Designing a nanobody against a bacterial RelE/ParE family toxin

Charged and greasy side chains lie side by side at this site. Across its helices, strands and loops, arginines and glutamates are mixed with leucines, valines and isoleucines, so a binder must cover nonpolar surface without cutting charges off from water or a partner. The target is a bacterial type II toxin-antitoxin system toxin of the RelE/ParE family, possibly one domain of it, and the binder is a nanobody. Nothing here is measured in a lab: every structure and every outcome is a computer prediction.

Target sequence: MLRASVSNSARRFVESREPKHRRQILNKILSLCQNPTPADSQPLKGTQLGERRATVGEYRIIYWVVQSEEEGLPDILYVGGIGKRNDDEVYRRFAR

Starting nanobody: QVQLQESGGGLVQAGGSLRLSCAASGSISDFFTLDWDRQAPGKQRELVATIFSDDVTNYADSVKGRFTISRDNAKNTVYLQMNSLKPEDTAVYYCNAKEVVSPRSLEYYWGQGTQVTVSS

Here is the predicted structure of the unmutated complex.
């Protein structure tokens, strides 16, 4: 199982959600730690880190795996961005 | 840099309880996740528990229902309540945090560890 970390912007987004939606997003992140390539996840085009997107309710999560530099330590599921599904701003930050 | 220090370990009989504490020199609210790990002699370090928020936590299967992770941001402390302890829970317990320093790399912050010994 991967360990989770998030960007400052993703953290601020999650912390600004109402409690029910915050729990939905956090539980999705936990499930991605157990399986980072579920059926509802797709790779992002035009990106260099192996970025993927996944959906939870009205939200979309942009994430990738950061490989541990130390042997014996697990890799990290890194959440680079979270936004509403209809908001292209999240994609623009990563489609470079 | 944050420094982490564990305490609360010791010798306990099987079936007993211990509460571990991890004190931070900086604000633990700066970290999205905080973890407890353990390492028994000759074994690999394993993730025991993760806390995202007070109501979103995760546990290794071997400790589910017996261990509870919590945090107190005002005291800059993370706790691990360990109940119904078994000899196989014997290990050095570490708290940790991590920070991604670039899109491809991260830095772990570990404490020194606290020994838990469970006798049969």

Residues are numbered sequentially along each chain, not by an antibody scheme. CDR1, CDR2 and CDR3 are the nanobody's binding loops, and all swaps are made in the nanobody. Each candidate is compared with the reference, the best design so far, which at first is the starting nanobody.

1. What happens in CDR3 with tyrosine in place of Lys98 and isoleucine in place of Tyr108? Result: a large predicted loss, and the reference stays. The candidate cannot be placed reliably on the target. In the reference, Lys98 lies against target Arg3 and Ile76, while Tyr108 covers target Leu73 and hydrogen-bonds to the backbone of target Pro74. Isoleucine has no group to make that bond, and tyrosine is bulkier and stiffer than lysine. Either swap could be responsible.

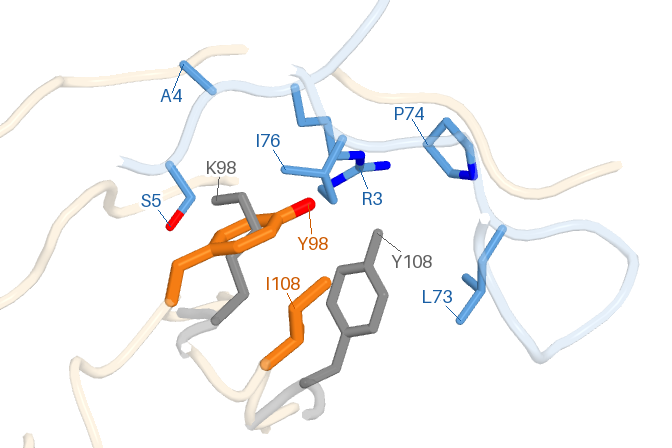
Tyr98 and Ile108 overlaid on the reference near target Arg3, Leu73, Pro74 and Ile76, with old side chains gray, new ones orange and target residues blue. The close-ups each come from a single predicted structure, whose polar contacts are dashed; the description keeps to bonds found in a majority of the models.

2. What about tyrosine in place of Phe32 in CDR1, histidine in place of Phe52 in CDR2 and arginine in place of Tyr108 in CDR3? Result: the candidate is expected to be a much weaker binder and is dropped. Its position on the target is uncertain. The original rings all cover nonpolar residues: Phe32 meets target Val6 and Leu26, Phe52 meets target Ala4 and Leu30, and Tyr108 meets target Leu73. Each swap adds polarity, which plausibly suits these patches poorly, though the effects cannot be separated.

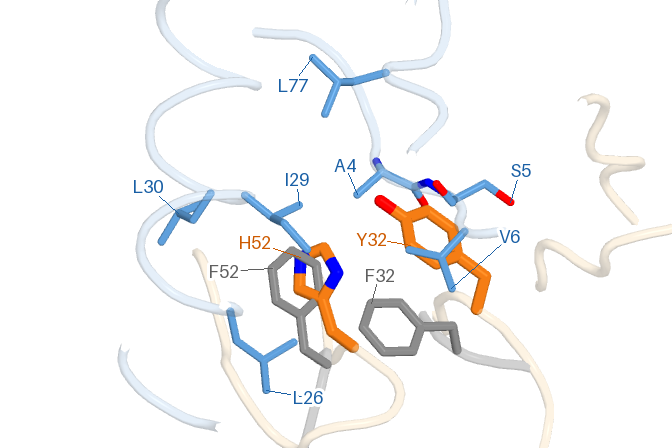
Tyr32 and His52 overlaid on the reference near target Ala4, Val6, Leu26 and Leu30.

3. What does tyrosine in place of Asp35 in CDR1 do? Result: this single swap brings a large predicted loss and is not kept. Asp35 forms a salt bridge with target Arg3, as does the nanobody's framework Asp37. With tyrosine, no trustworthy complex emerges. The likely cause is the missing negative charge, the added bulk, or both.

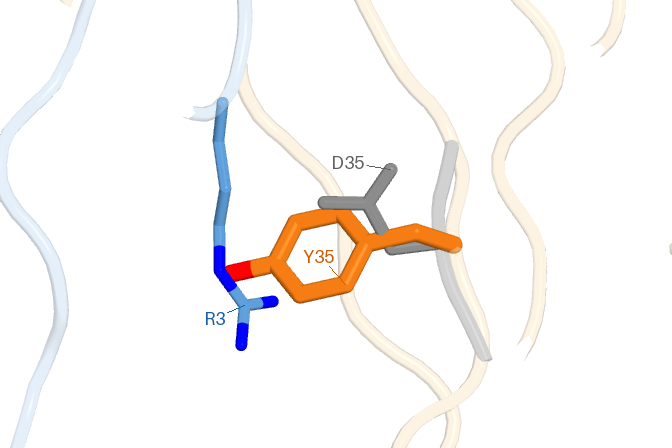
Tyr35 overlaid on the reference beside target Arg3.

4. How does the design fare with aspartate in place of Asn58 in CDR2 and phenylalanine in place of Leu106 in CDR3? Result: much weaker binding is expected, so the reference stands. Asn58 rests on target Leu30, and Leu106 on target Val66 and Ile76. The candidate has no dependable placement to inspect. A charge beside leucine may be costly, or the larger ring may crowd the target's strands.

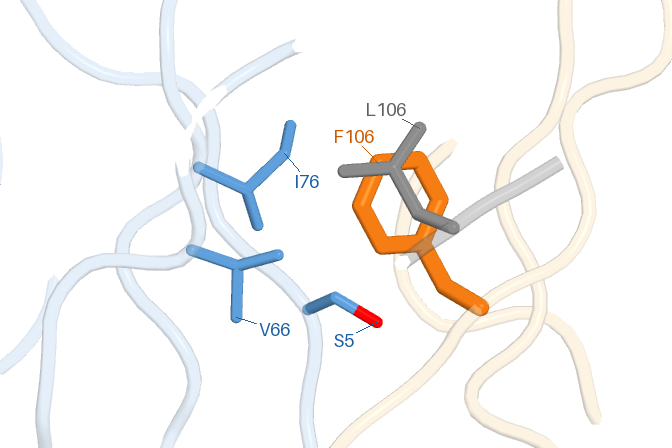
Phe106 overlaid on the reference near target Ser5, Val66 and Ile76.

5. What follows from leucine in place of Phe32 in CDR1? Result: a large predicted loss, leaving the reference unchanged. Phe32 sits against target Val6 and Leu26, and with leucine the model cannot settle on a binding position. Leucine is nonpolar too, but smaller, so the inference is that this particular design, with its present neighbouring residues, depends on the coverage the ring gives.

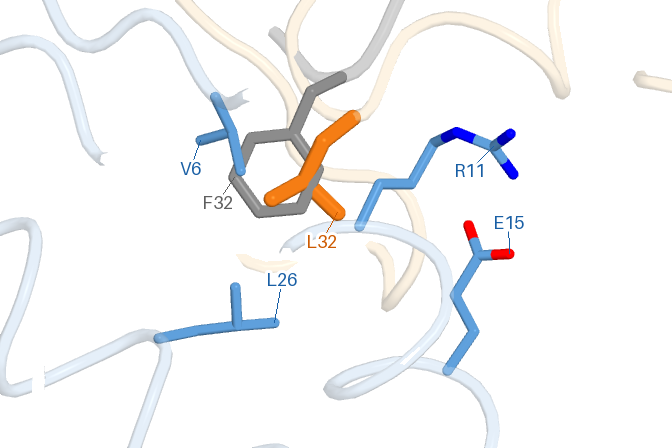
Leucine in place of Phe32, with target Val6, Arg11, Glu15 and Leu26.

6. What happens in CDR1 with tryptophan in place of Phe31 and tyrosine in place of Phe32? Result: the candidate is expected to be a weaker binder and is set aside. Trp31 only grazes target Arg11, as Phe31 does. Tyr32 keeps target Val6 and Leu26 and also reaches target Arg11 and Glu15, but the nanobody's Thr33 no longer nestles against target Ala4. The larger rings may shift the loop, trading a close fit at the strand for contacts worth less.

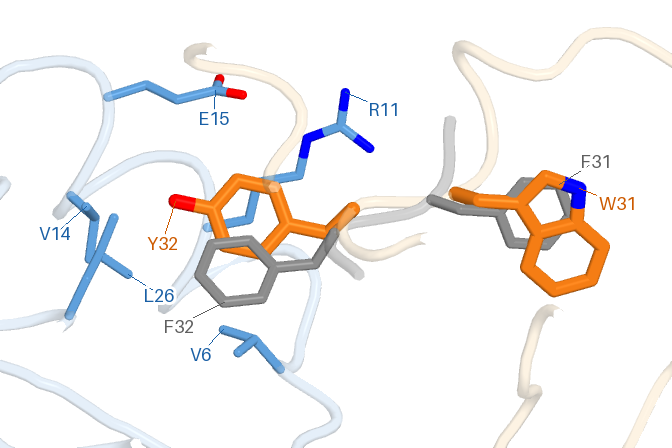
Trp31 and Tyr32 with target Val6, Arg11, Glu15 and Leu26.

7. What about aspartate in place of Ser29 in CDR1, with leucine in place of Phe52 and isoleucine in place of Asp55 in CDR2? Result: a predicted gain, and this candidate becomes the reference. Asp29 keeps serine's backbone hydrogen bond to target Arg11. Position 52 moves from target Ala4 and Leu30 to target Leu26 and Ile29. Position 55 gives up a salt bridge with target Arg23 and lies against target Arg22 and Leu26. Elsewhere, the nanobody's Asp30 loses its backbone bond to target Arg11, and its Lys98 leaves target Arg3. Better nonpolar cover around target Leu26 may outweigh these losses, but no swap can be credited alone.

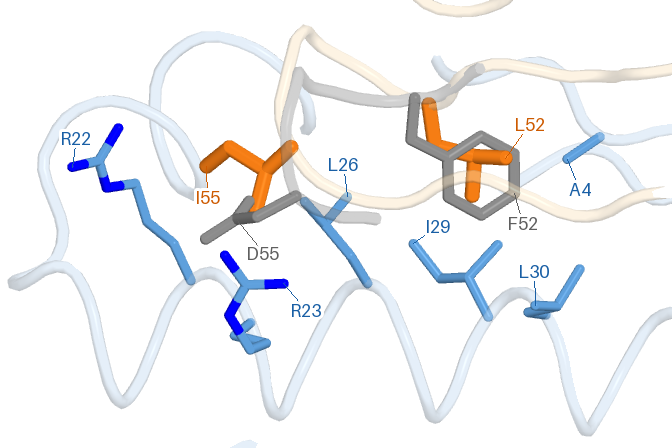
Leu52 and Ile55 with target Arg22, Arg23, Leu26, Ile29 and Leu30.

8. What changes in CDR2 with glutamine in place of Ile55 and isoleucine in place of Val56? Result: weaker binding is expected, and neither swap is kept. Gln55 hydrogen-bonds to target Arg22 but lets go of target Leu26. Position 56 keeps target Leu26 and exchanges target Leu30 for Val14. In CDR1, Phe32 leaves target Leu26, and Asp29 and Thr33 lose their hydrogen bonds to the target. The nanobody's Ser53 meets target Glu15, while its Arg71 nears the like charge of target Arg11. The binder appears to shift, at a cost the new bond does not repay.

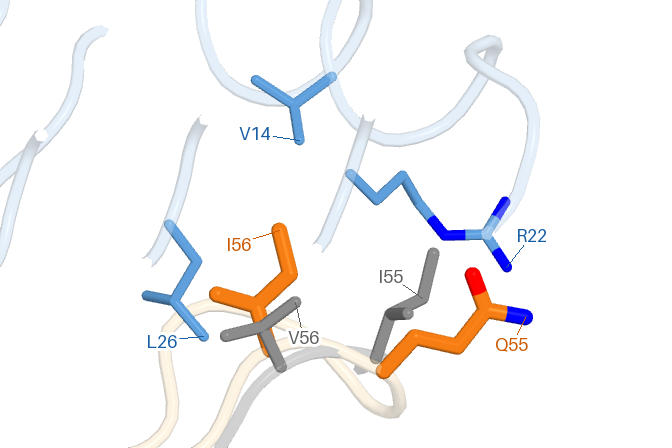
Gln55 and Ile56 near target Val14, Arg22 and Leu26, with the earlier binder overlaid on the new pose.

9. How does the design respond to leucine in place of Thr33 in CDR1, asparagine in place of Val56 in CDR2 and glutamine in place of Asn96 in CDR3? Result: a large predicted loss, so the reference holds. No reliable complex is found. Thr33 hydrogen-bonds to the backbone of target Ala4, which a leucine side chain cannot do. Val56 covers target Leu26 and Leu30, an unpromising place for a polar amide, and Asn96 only brushes target Arg3. The first two swaps are the likelier causes, though neither is isolated.

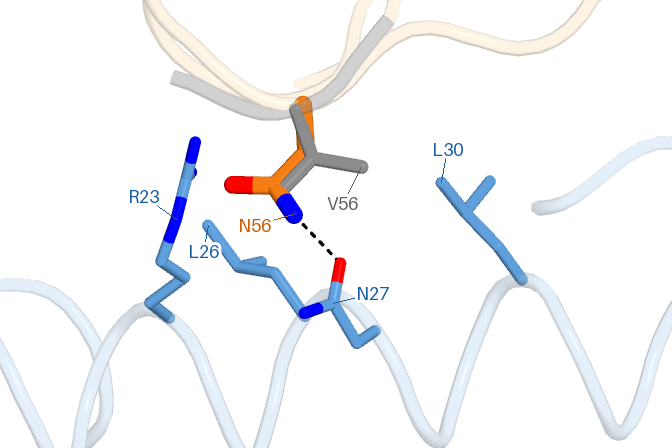
Asparagine in place of Val56, with target Arg23, Leu26, Asn27 and Leu30.

10. What comes of lysine in place of Phe31 in CDR1 and glycine in place of Ser105 in CDR3? Result: the candidate is expected to be a weaker binder and is not adopted. Neither residue at 31 has a lasting target contact. Ser105 skims target Val66 and Glu69, and glycine skims only Val66. The nanobody's Lys98 regains target Arg3, while its Asp29 loses the backbone bond to target Arg11. These contacts do little to explain the loss.

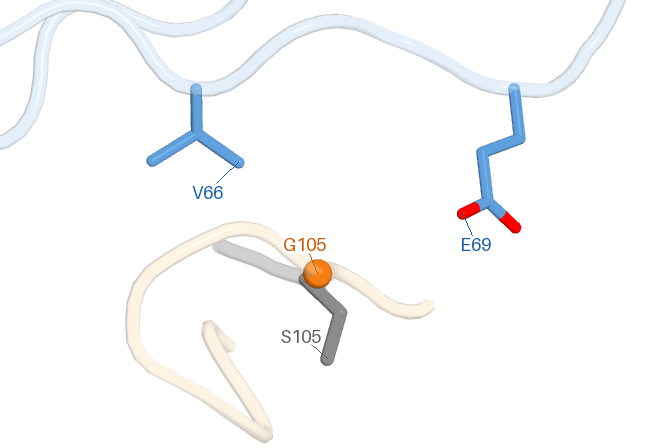
Glycine in place of Ser105, with target Val66 and Glu69.

11. What does valine in place of Leu106 in CDR3 do? Result: this swap alone gives a predicted gain and joins the reference. Valine meets the same target residues as leucine, Val66 and Ile76. Elsewhere, the nanobody's Val56 reaches target Asn27 and its Lys98 returns to target Arg3. A shorter nonpolar side chain may let the binder settle closer, which would also fit the loss in candidate 4, with its larger Phe106.

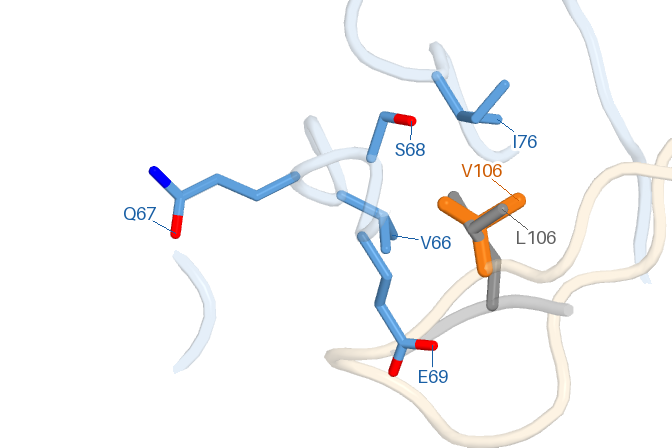
Valine in place of Leu106, with target Val66, Glu69 and Ile76.

12. What about aspartate in place of Ser53 in CDR2 and arginine in place of Lys98 in CDR3? Result: the candidate is expected to be a stronger binder and takes over as the reference. Asp53 keeps serine's contact with target Leu26 and adds a salt bridge with target Arg22. Arg98 keeps target Arg3 and Ile76 and adds a hydrogen bond to the backbone of target Ala4. The nanobody's Thr33 also fits against target Ala4, though its Asp29 loses the bond to target Arg11 and its Pro103 leaves target Leu49. Both new residues sit near like charges, Asp53 by target Glu15 and Arg98 by target Arg3. The added polar bonds seem to outweigh that, in unknown shares.

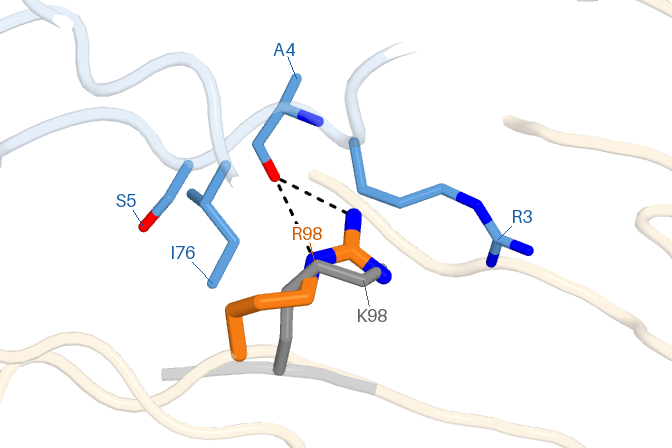
Arginine in place of Lys98, with target Arg3, Ala4, Ser5 and Ile76.

13. What happens with methionine in place of Phe32 in CDR1, plus glutamate in place of Asp53 and leucine in place of Ile55 in CDR2? Result: predicted binding is about the same, and the reference stays. Met32 retains target Val6, Arg11, Val14 and Leu26, losing Glu15. Glu53 preserves the salt bridge with target Arg22. Leu55 still lies along target Arg22, Arg23 and Leu26, though without the backbone hydrogen bond to Arg23. Each swap conserves chemical character, which probably explains the tie.

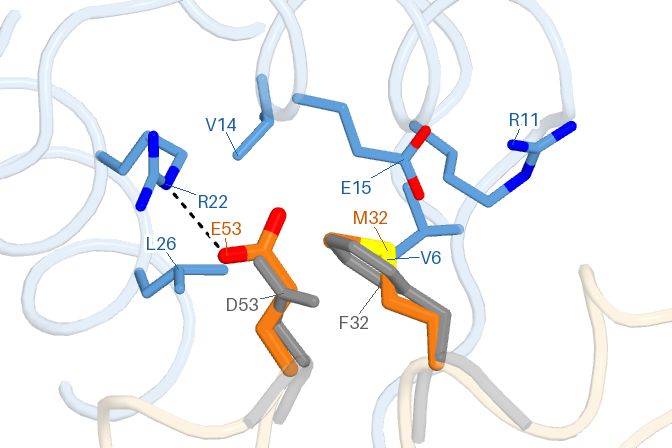
Met32 and Glu53 with target Val6, Arg11, Glu15, Arg22 and Leu26.

14. How does the design fare with leucine in place of Phe32 in CDR1 and proline in place of Val106 in CDR3? Result: a predicted gain, and both swaps enter the reference. Leu32 holds target Val6, Arg11 and Leu26 but releases Val14 and Glu15. Pro106 keeps target Val66 and trades Ile76 for Glu69. Within CDR3, Arg98 gains a backbone hydrogen bond to target Ser5, Val100 reaches target Val66, and Pro103 regains target Leu49. Proline may stiffen the loop in a useful shape, though its effect is not isolated. Leu32 brings a large predicted loss in candidate 5, so its effect appears to depend on the rest of the binder.

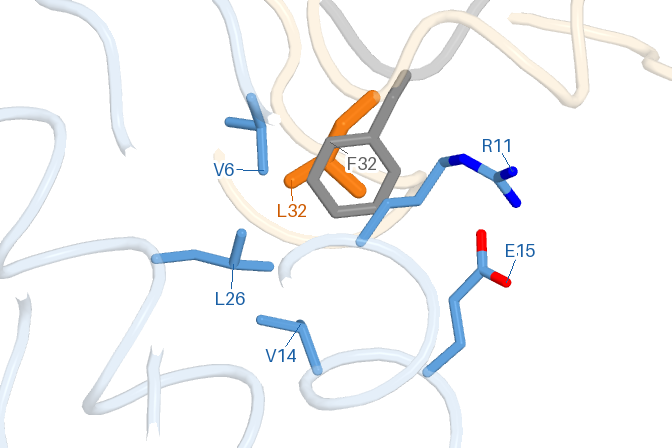
Leucine in place of Phe32, with target Val6, Arg11, Val14, Glu15 and Leu26.

15. What does serine in place of Asp29 in CDR1 do? Result: no real change is predicted, and Asp29 remains. Both residues lie at the fringe, hardly meeting target Arg11 and Glu15. The nanobody's Asp30 loses a salt bridge with target Arg11 at no evident cost. The charge at 29 seems dispensable here, which hints that the gain in candidate 7 comes from CDR2.

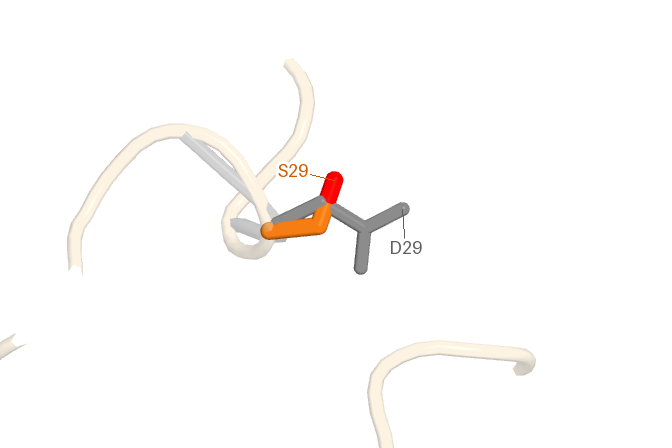
Serine in place of Asp29, with no target residue near enough to draw.

16. What about phenylalanine in place of Asp53 and aspartate in place of Asn58 in CDR2, with valine in place of Arg104 in CDR3? Result: the candidate is expected to be a weaker binder and is dropped. Phe53 touches target Arg11, Val14, Glu15 and Leu26 but forfeits the salt bridge with target Arg22. Asp58 draws back from target Leu30, which the nanobody's Val56 now meets instead of target Arg23. Val104 keeps target Leu49 but cannot make arginine's hydrogen bond to the backbone of target Gln48. In CDR1, Leu32 leaves target Leu26 and Asp30 loses its salt bridge with target Arg11. The wider cover probably fails to repay the lost polar bonds.

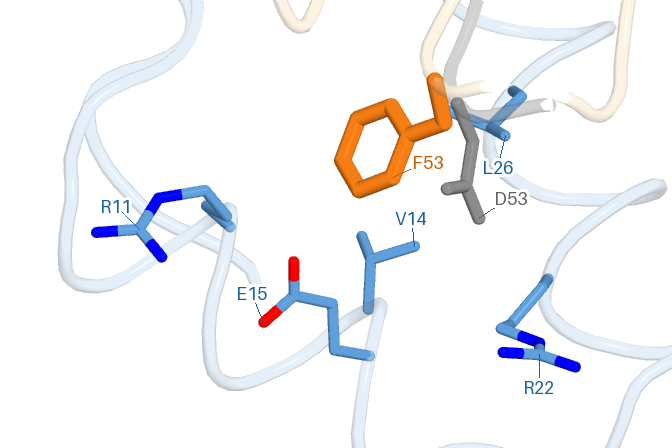
Phenylalanine in place of Asp53, with target Arg11, Val14, Glu15, Arg22 and Leu26.

The best design overall is candidate 14, which carries Asp29, Leu32, Leu52, Asp53, Ile55, Arg98 and Pro106. Its interface is modelled with confidence, and it is expected to be a much stronger binder than the starting nanobody.

Final nanobody: QVQLQESGGGLVQAGGSLRLSCAASGSIDDFLTLDWDRQAPGKQRELVATILDDIVTNYADSVKGRFTISRDNAKNTVYLQMNSLKPEDTAVYYCNAREVVSPRSPEYYWGQGTQVTVSS

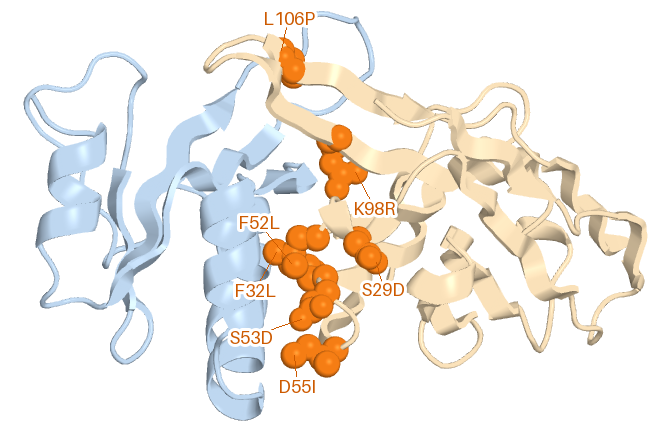
The whole final complex, with the target pale blue, the binder pale orange and the side chains that differ from the start as orange spheres.

What does this target want from a binder? At the helical patch around target Leu26, the predictions favor nonpolar side chains at binder positions 32, 52, 55 and 56, with an acid at 53 to pair with target Arg22. The preferred size at 32 depends on context. At target Arg3 and Ala4, they favor keeping binder Asp35, whose replacement by tyrosine alone is a large predicted loss, in a modelled network with Asp37, Thr33 and Arg98.

Along CDR3, the predictions favor a compact residue at 106, valine or proline, against target Val66. The best design also keeps Pro103 and Arg104 by target Leu49, and Tyr108 over target Leu73, with its hydrogen bond to the target backbone. Position 29 accepts serine or aspartate.

The predictions argue against bulk at 35 or 106, polar swaps at 52, 55 or 56, aspartate at 58, and removing the groups that hydrogen-bond to the target backbone. Most of these warnings come from combined swaps, so they are less certain than the single-swap results.